User: The target is a ketosteroid isomerase-like protein from an unclassified Rhodanobacter, and the binder is a 74-residue minibinder.
Target sequence: MKFSAFNRHDAAAIENLYASDAILRSPDYPELLGNSKIADTYRWIFDAIPDAKDSIVTIESAANHVYVQFVLSGHLKDAGNKPISVRIMSVYTIKDHLVVSDSTYYDRKAP
Starting binder sequence: DELEQFLAVAVILFTAVADDEEAFEEVVRSRERIARRLEREARRIGRRAARRARRLLRQFLRLVRRYRRRFREQ
Structures and outcomes alike here are computed, not measured: plausible predictions from a model that no experiment has checked. The first variant is E4Y + D19V. Is it a favourable change for binding the target?

Reply: No, it is predicted to be unfavourable. In the starting design, E4 in helix 1 forms a salt bridge with the target's K37, and D19, in the loop after that helix, rests against the target's K109. The model cannot place the variant reliably, so its new contacts can't be read. Both substitutions remove a negative charge that sits near a target lysine, which may be the cost, though the pair doesn't show which matters more. The start remains the current lead.

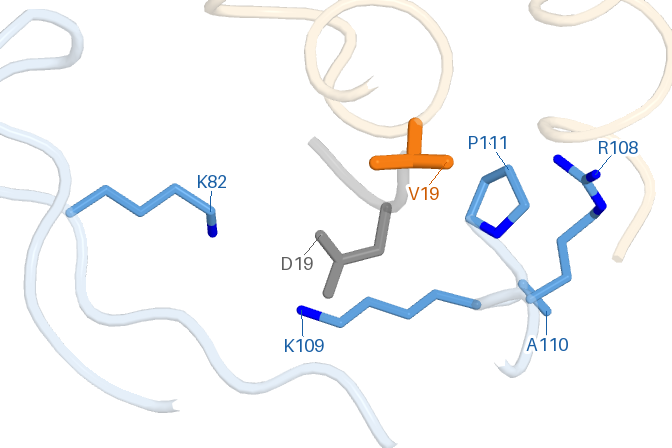
D19V, with the variant laid onto the earlier design's pose: old side chain gray, new one orange, and target residues K82, R108, K109, A110 and P111 blue. The close-ups each come from a single predicted structure, whose polar contacts are dashed; some don't hold up in repeat predictions, and the text doesn't count them.

User: How does D19Y look for binding, made alone on the current lead?

Reply: Poor; binding is predicted to deteriorate. D19 again starts out against the target's K109, and again the variant has no trustworthy placement, so what Y19 would touch is unknown. With only one substitution, the loss belongs to position 19. Tyrosine is large and uncharged, so a likely reason is that it cannot offer K109 the opposite charge that aspartate does. The current lead is unchanged.

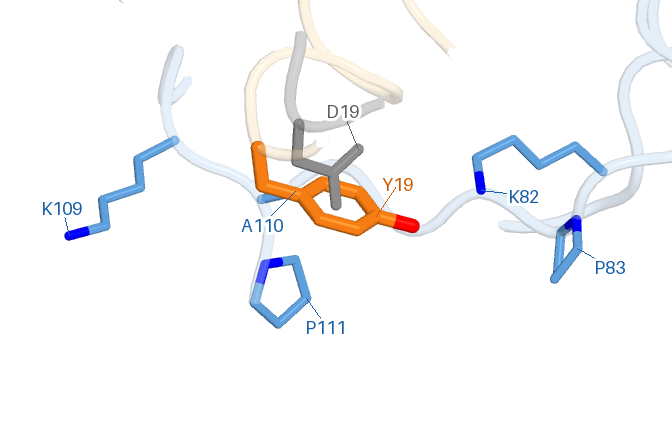
D19Y, shown with target residues K82, P83, K109, A110 and P111.

User: Gain, loss or no change from V11T + A18S?

Reply: No real change is predicted. V11, in helix 1, packs against the target's D28, Y29 and Y106; T11 keeps D28 and Y106 but gives up Y29. A18, in the loop, only grazes K109 and P111, and S18 does little more at R108 and K109. Nearby, the binder's I12 trades the target's I45 for L72. These small exchanges may roughly cancel out. The variant is not carried forward.

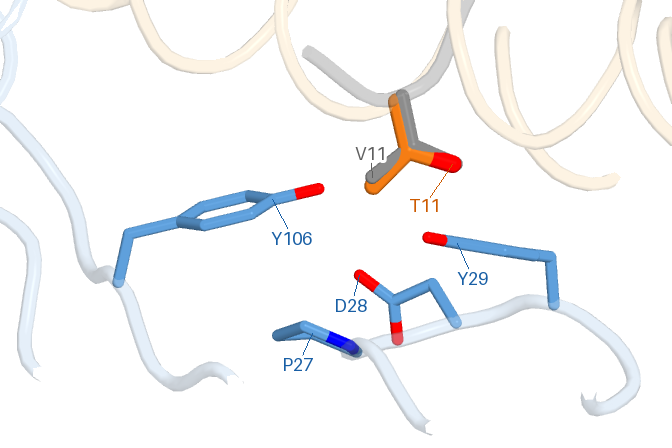
V11T, shown with target residues P27, D28, Y29 and Y106.

User: Classify the effect of V9A + E26Q on binding to the target as increased, decreased or unchanged.

Reply: Increased, by prediction. V9 in helix 1 packs on the target's T41 and W44; the smaller A9 keeps only W44. In helix 2, Q26 holds the same contact with A79 that E26 had. The gains appear elsewhere: E4 and A8 of the binder now reach the target's L32, and R31 forms a salt bridge with D47, while Q5 loses T41. That new pairing of opposite charges may help, but the two substitutions can't be separated. Both are carried forward into the current lead.

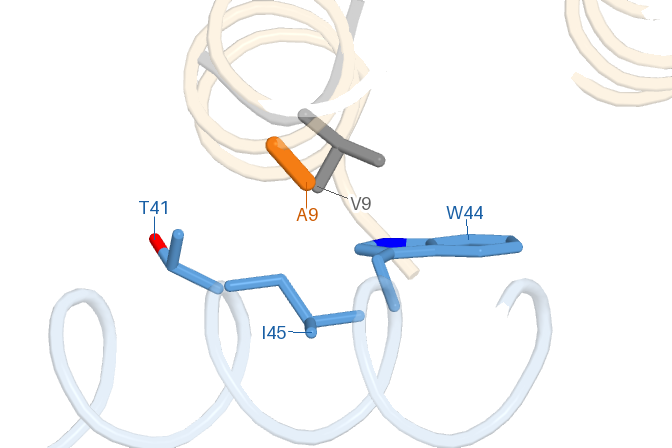
V9A, shown with target residues T41, W44 and I45.

User: Is A16L a favourable change for binding the target?

Reply: No, the prediction is unfavourable. A16, in helix 1, packs on the target's I84, and its backbone hydrogen-bonds to K109. L16 keeps I84 and adds V86, but its backbone bond moves to R108. Around it, E4 loses L32, I12 loses Y106 and D19 loses K109, while E2 gains W44 and T15 gains R108. In this setting, the larger side chain may disturb more than its extra nonpolar contact repays. The current lead stays.

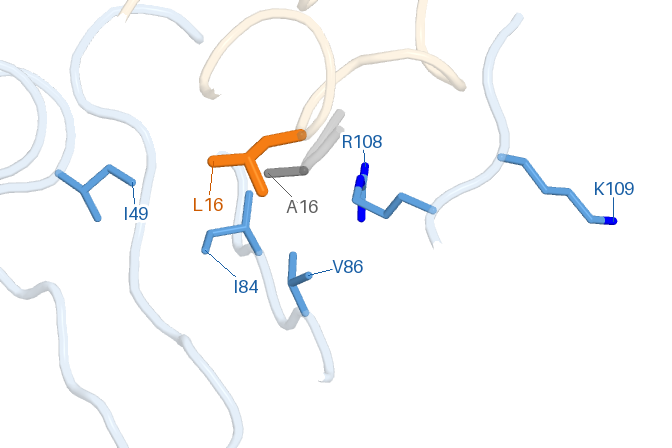
A16L, shown with target residues I49, I84, V86, R108 and K109.

User: How does Q5L + A16W + A18V look for binding?

Reply: Very poor: a large deterioration is predicted. In the current lead, Q5 packs on the target's K37 and D40 and hydrogen-bonds to D40, A16 sits on I84 with its backbone bonded to K109, and A18 touches K109. None of the three replacements can be placed with confidence. Tryptophan is much bulkier than alanine, so crowding at position 16 is one possible cause, but three substitutions at once leave the blame undivided. None is kept.

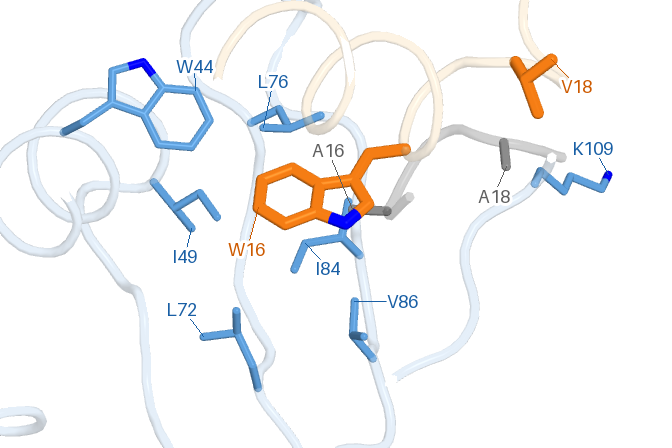
A16W and A18V, shown with target residues W44, I49, L72, L76, I84, V86 and K109.

User: Gain, loss or no change from A23F + S30G?

Reply: Loss, and a large one by prediction. Both positions are in helix 2. A23 packs on the target's K82, while S30 packs on D78 and hydrogen-bonds to it. The variant's pose is too uncertain to show what replaces those contacts. Glycine generally makes a helix more flexible, which may contribute, but the swap of a small alanine for a bulky phenylalanine can't be ruled out. The current lead is unchanged.

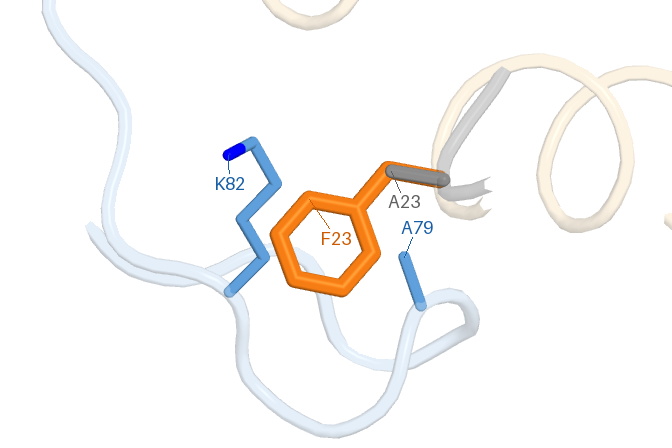
A23F, with the variant laid onto the earlier design's pose, shown with target residues A79 and K82.

User: Classify the effect of Q5P + T15R on binding to the target as increased, decreased or unchanged.

Reply: Increased, with a large predicted gain. At position 5, near the start of helix 1, proline gives up glutamine's hydrogen bond to the target's D40 but still packs on K37 and D40, and adds T41. Further along, T15 had only slight contacts; R15 packs on Y106 and forms a salt bridge with D28. E4 loses L32. The new attraction between R15 and D28 is a plausible contributor, though the pair doesn't isolate it. Both substitutions join the current lead.

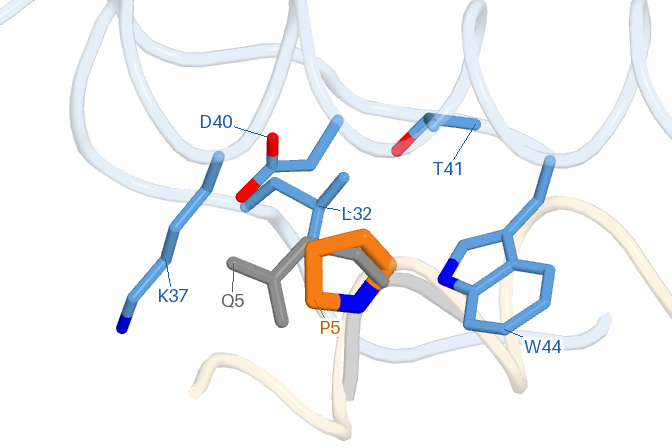
Q5P, shown with target residues L32, K37, D40, T41 and W44.

User: Is P5R + F6Q a favourable change for binding the target?

Reply: No, strongly unfavourable by prediction. P5 packs on the target's K37, D40 and T41, and its neighbour F6 packs on W44. With the substitutions, neither side chain has a reliable position. Glutamine lacks the aromatic ring that phenylalanine sets against W44, which may explain part of the loss; how much comes from R5 is unclear. P5 and F6 stay in the current lead.

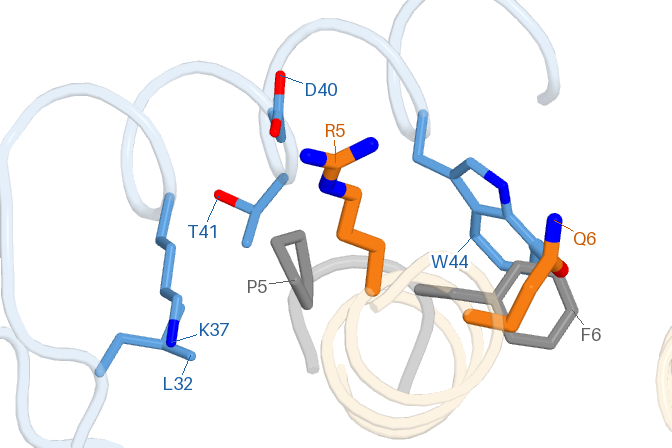
P5R and F6Q, shown with target residues L32, K37, D40, T41 and W44.

User: How does V11A look for binding, as a single substitution?

Reply: Promising: binding is predicted to improve. V11 now packs on the target's D28 alone, and A11 has only faint contact with P27, D28 and Y106. The changes around it are mixed. E4 regains L32 but loses its backbone hydrogen bond to Y29; R15 gives up its salt bridge with D28, packs on V86 and hydrogen-bonds to the backbone of D107. A smaller side chain may let its neighbours settle differently, but the contacts don't fully explain the gain. V11A is carried forward.

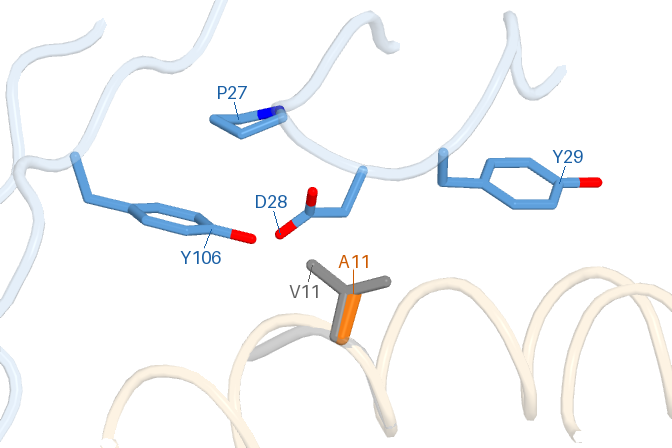
V11A, shown with target residues P27, D28, Y29 and Y106.

User: Gain, loss or no change from A18P + L38W?

Reply: Loss, by prediction. In the loop, A18 barely reaches the target's K109, whereas P18 packs on A110. In helix 2, W38 stays on W44, as L38 did. R15 recovers its salt bridge with D28, A9 gains I45 and Y67 gains D28, but E4 loses L32 and R15 loses V86 and D107. On contacts alone the variant looks no weaker, so they don't explain the result. The current lead stays.

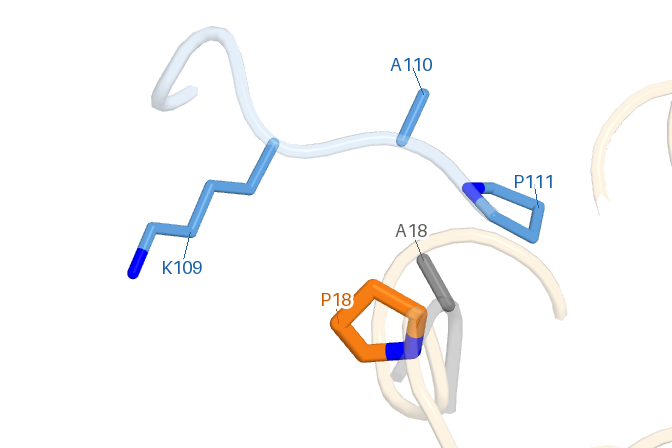
A18P, shown with target residues K109, A110 and P111.

User: Classify the effect of L7V + A16L + R31K on binding to the target as increased, decreased or unchanged.

Reply: Increased, by prediction. V7 touches the target's Y29 more lightly than L7 did. L16 packs on V86 where A16 packed on I84. In helix 2, R31 bridges to D47 and D78 with K77's like charge close by; K31 keeps only the D78 bridge. A9 and L13 both gain I45, while R15 gains P27 but loses V86 and D107. Leucine's nonpolar side chain suits V86, yet A16L alone looked unfavourable in an earlier lead, so its value may depend on its surroundings. All three substitutions are carried forward, with credit unassigned.

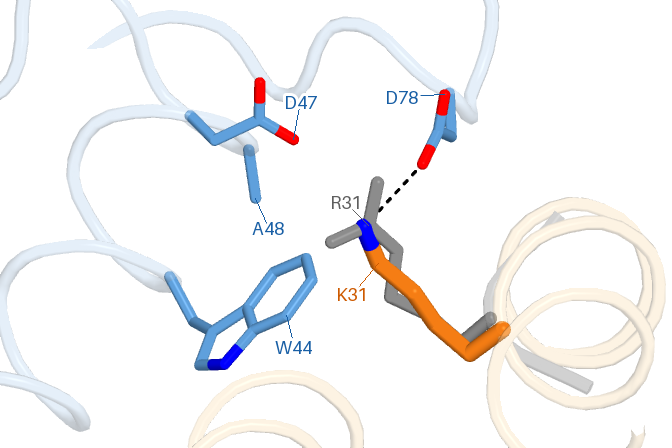
R31K, shown with target residues W44, D47, A48 and D78.

User: Is Q26R + R70G a favourable change for binding the target?

Reply: Neutral by prediction, neither clearly favourable nor harmful. In helix 2, R26 packs on the target's A79 just as Q26 did. In helix 3, R70 packs on P111, and G70, with no side chain, hardly meets it. The preserved contact at A79 may be why so little changes. Neither substitution enters the current lead.

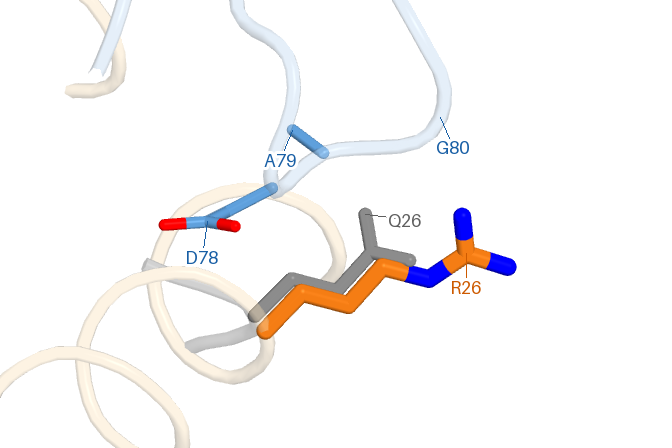
Q26R, shown with target residues D78, A79 and G80.

User: How does S30A + R70G look for binding?

Reply: Promising, with a predicted improvement. A30 loses serine's hydrogen bond to the target's D78 but still packs on it, and G70 again nearly gives up P111. Meanwhile L16 gains Y106 and a backbone hydrogen bond to R108, and D19 comes into contact with R108. Bringing D19's negative charge to that arginine may help, though why these substitutions would cause it isn't clear from the contacts. Both are carried forward.

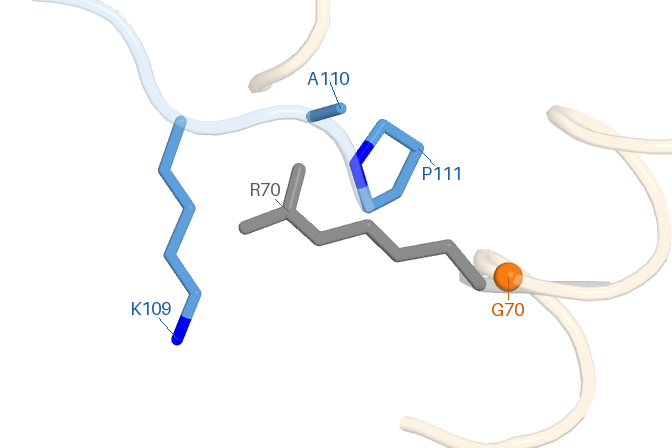
R70G, shown with target residues K109, A110 and P111.

User: Gain, loss or no change from E4Q + P5A?

Reply: Loss, and a large one is predicted. E4 packs on the target's Y29, L32 and K37, hydrogen-bonds to Y29 and forms a salt bridge with K37. Q4 touches the same three residues but has only a hydrogen bond to K37. A5 keeps D40 and T41 but loses K37. Farther off, A9 loses T41, L16 loses Y106 and D19 loses R108, against one gain, E2 on W44. Uncharged glutamine can't form the salt bridge, a likely part of the cost, but P5A may share it. The current lead stays.

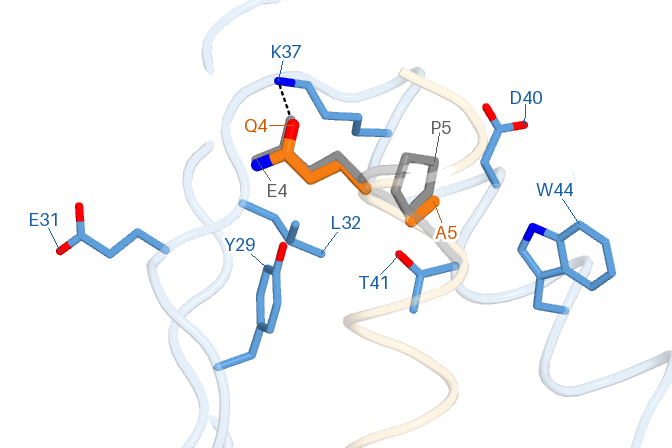
E4Q and P5A, shown with target residues Y29, E31, L32, K37, D40, T41 and W44.

User: Classify the effect of L13M + I34L on binding to the target as increased, decreased or unchanged.

Reply: Decreased, and by a large margin in the prediction. L13 packs on the target's I45, A48 and I49; M13 swaps I45 for L76. In helix 2, I34 packs on W44, which L34 scarcely meets. V7 also loses Y29, and A9 loses T41 and I45, while R15 gains D28 and L16 gains I84. Weaker nonpolar cover over I45 and W44 may be the reason, with the two substitutions' shares unknown. Neither is kept.

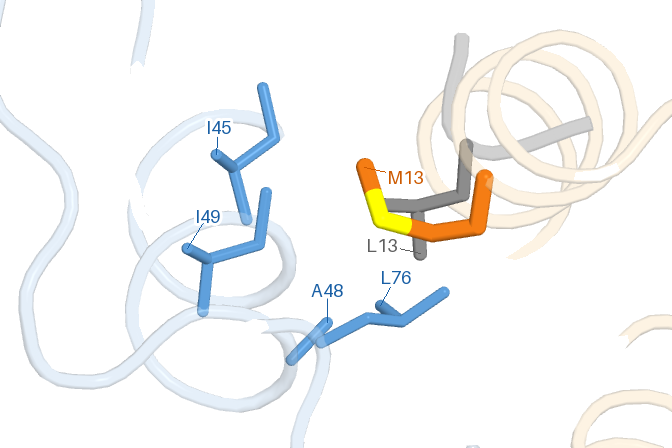
L13M, shown with target residues I45, A48, I49 and L76.

User: Which design does that leave as the best, and how does it compare with the start?

Reply: The best is the current lead after S30A + R70G, predicted to bind far better than the start. It carries Q5P, L7V, V9A, V11A, T15R, A16L, E26Q, S30A, R31K and R70G.
Final binder sequence: DELEPFVAAAAILFRLVADDEEAFEQVVRAKERIARRLEREARRIGRRAARRARRLLRQFLRLVRRYRRGFREQ

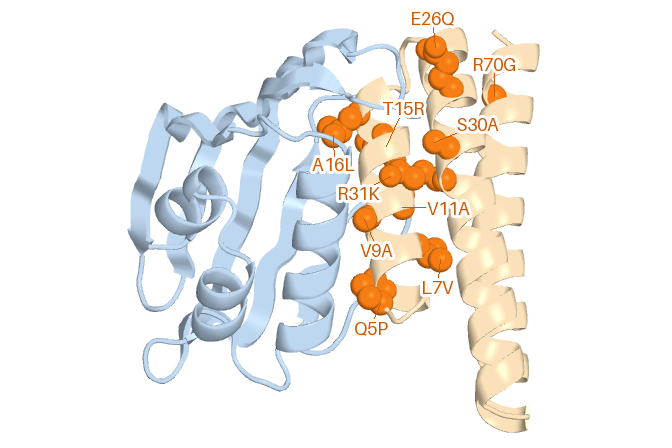
The whole final complex, with the target pale blue, the binder pale orange, and the side chains that differ from the start as orange spheres.

User: What does this target want from a binder?

Reply: The predictions favor a helix 1 that carries most of the interface, with nonpolar side chains over the target's W44, I45, A48 and I49. F6 and L13 fill that role, helped by I34 from helix 2; the variants that replaced them fared much worse, though always in pairs. Small residues suit the same helix where it runs close: A11 is favored on its own evidence, A9 only alongside E26Q.

Charge should oppose charge. Keep an acid at position 19 near R108 and K109, since D19Y alone was unfavourable, and probably at position 4 facing K37, where both replacements lost in company. D20 pairs with K82 in the final model but was never varied. Basic residues suit the target's acidic spots: R15 and R66 at D28, and K31 at D47 and D78.

Proline at position 5 looks better than the alternatives tried, though never in isolation. Position 16 depends on context: leucine lost alone in an early lead, then came through with other substitutions in a later one. Position 30 tolerates alanine, so the hydrogen bond to D78 seems dispensable.

Avoid uncharged side chains at position 19, and be wary of polar replacements for F6, of tryptophan at position 16, and of pairing A23F with S30G. Above all, don't judge a substitution by contact gains alone: several predicted outcomes here ran against them.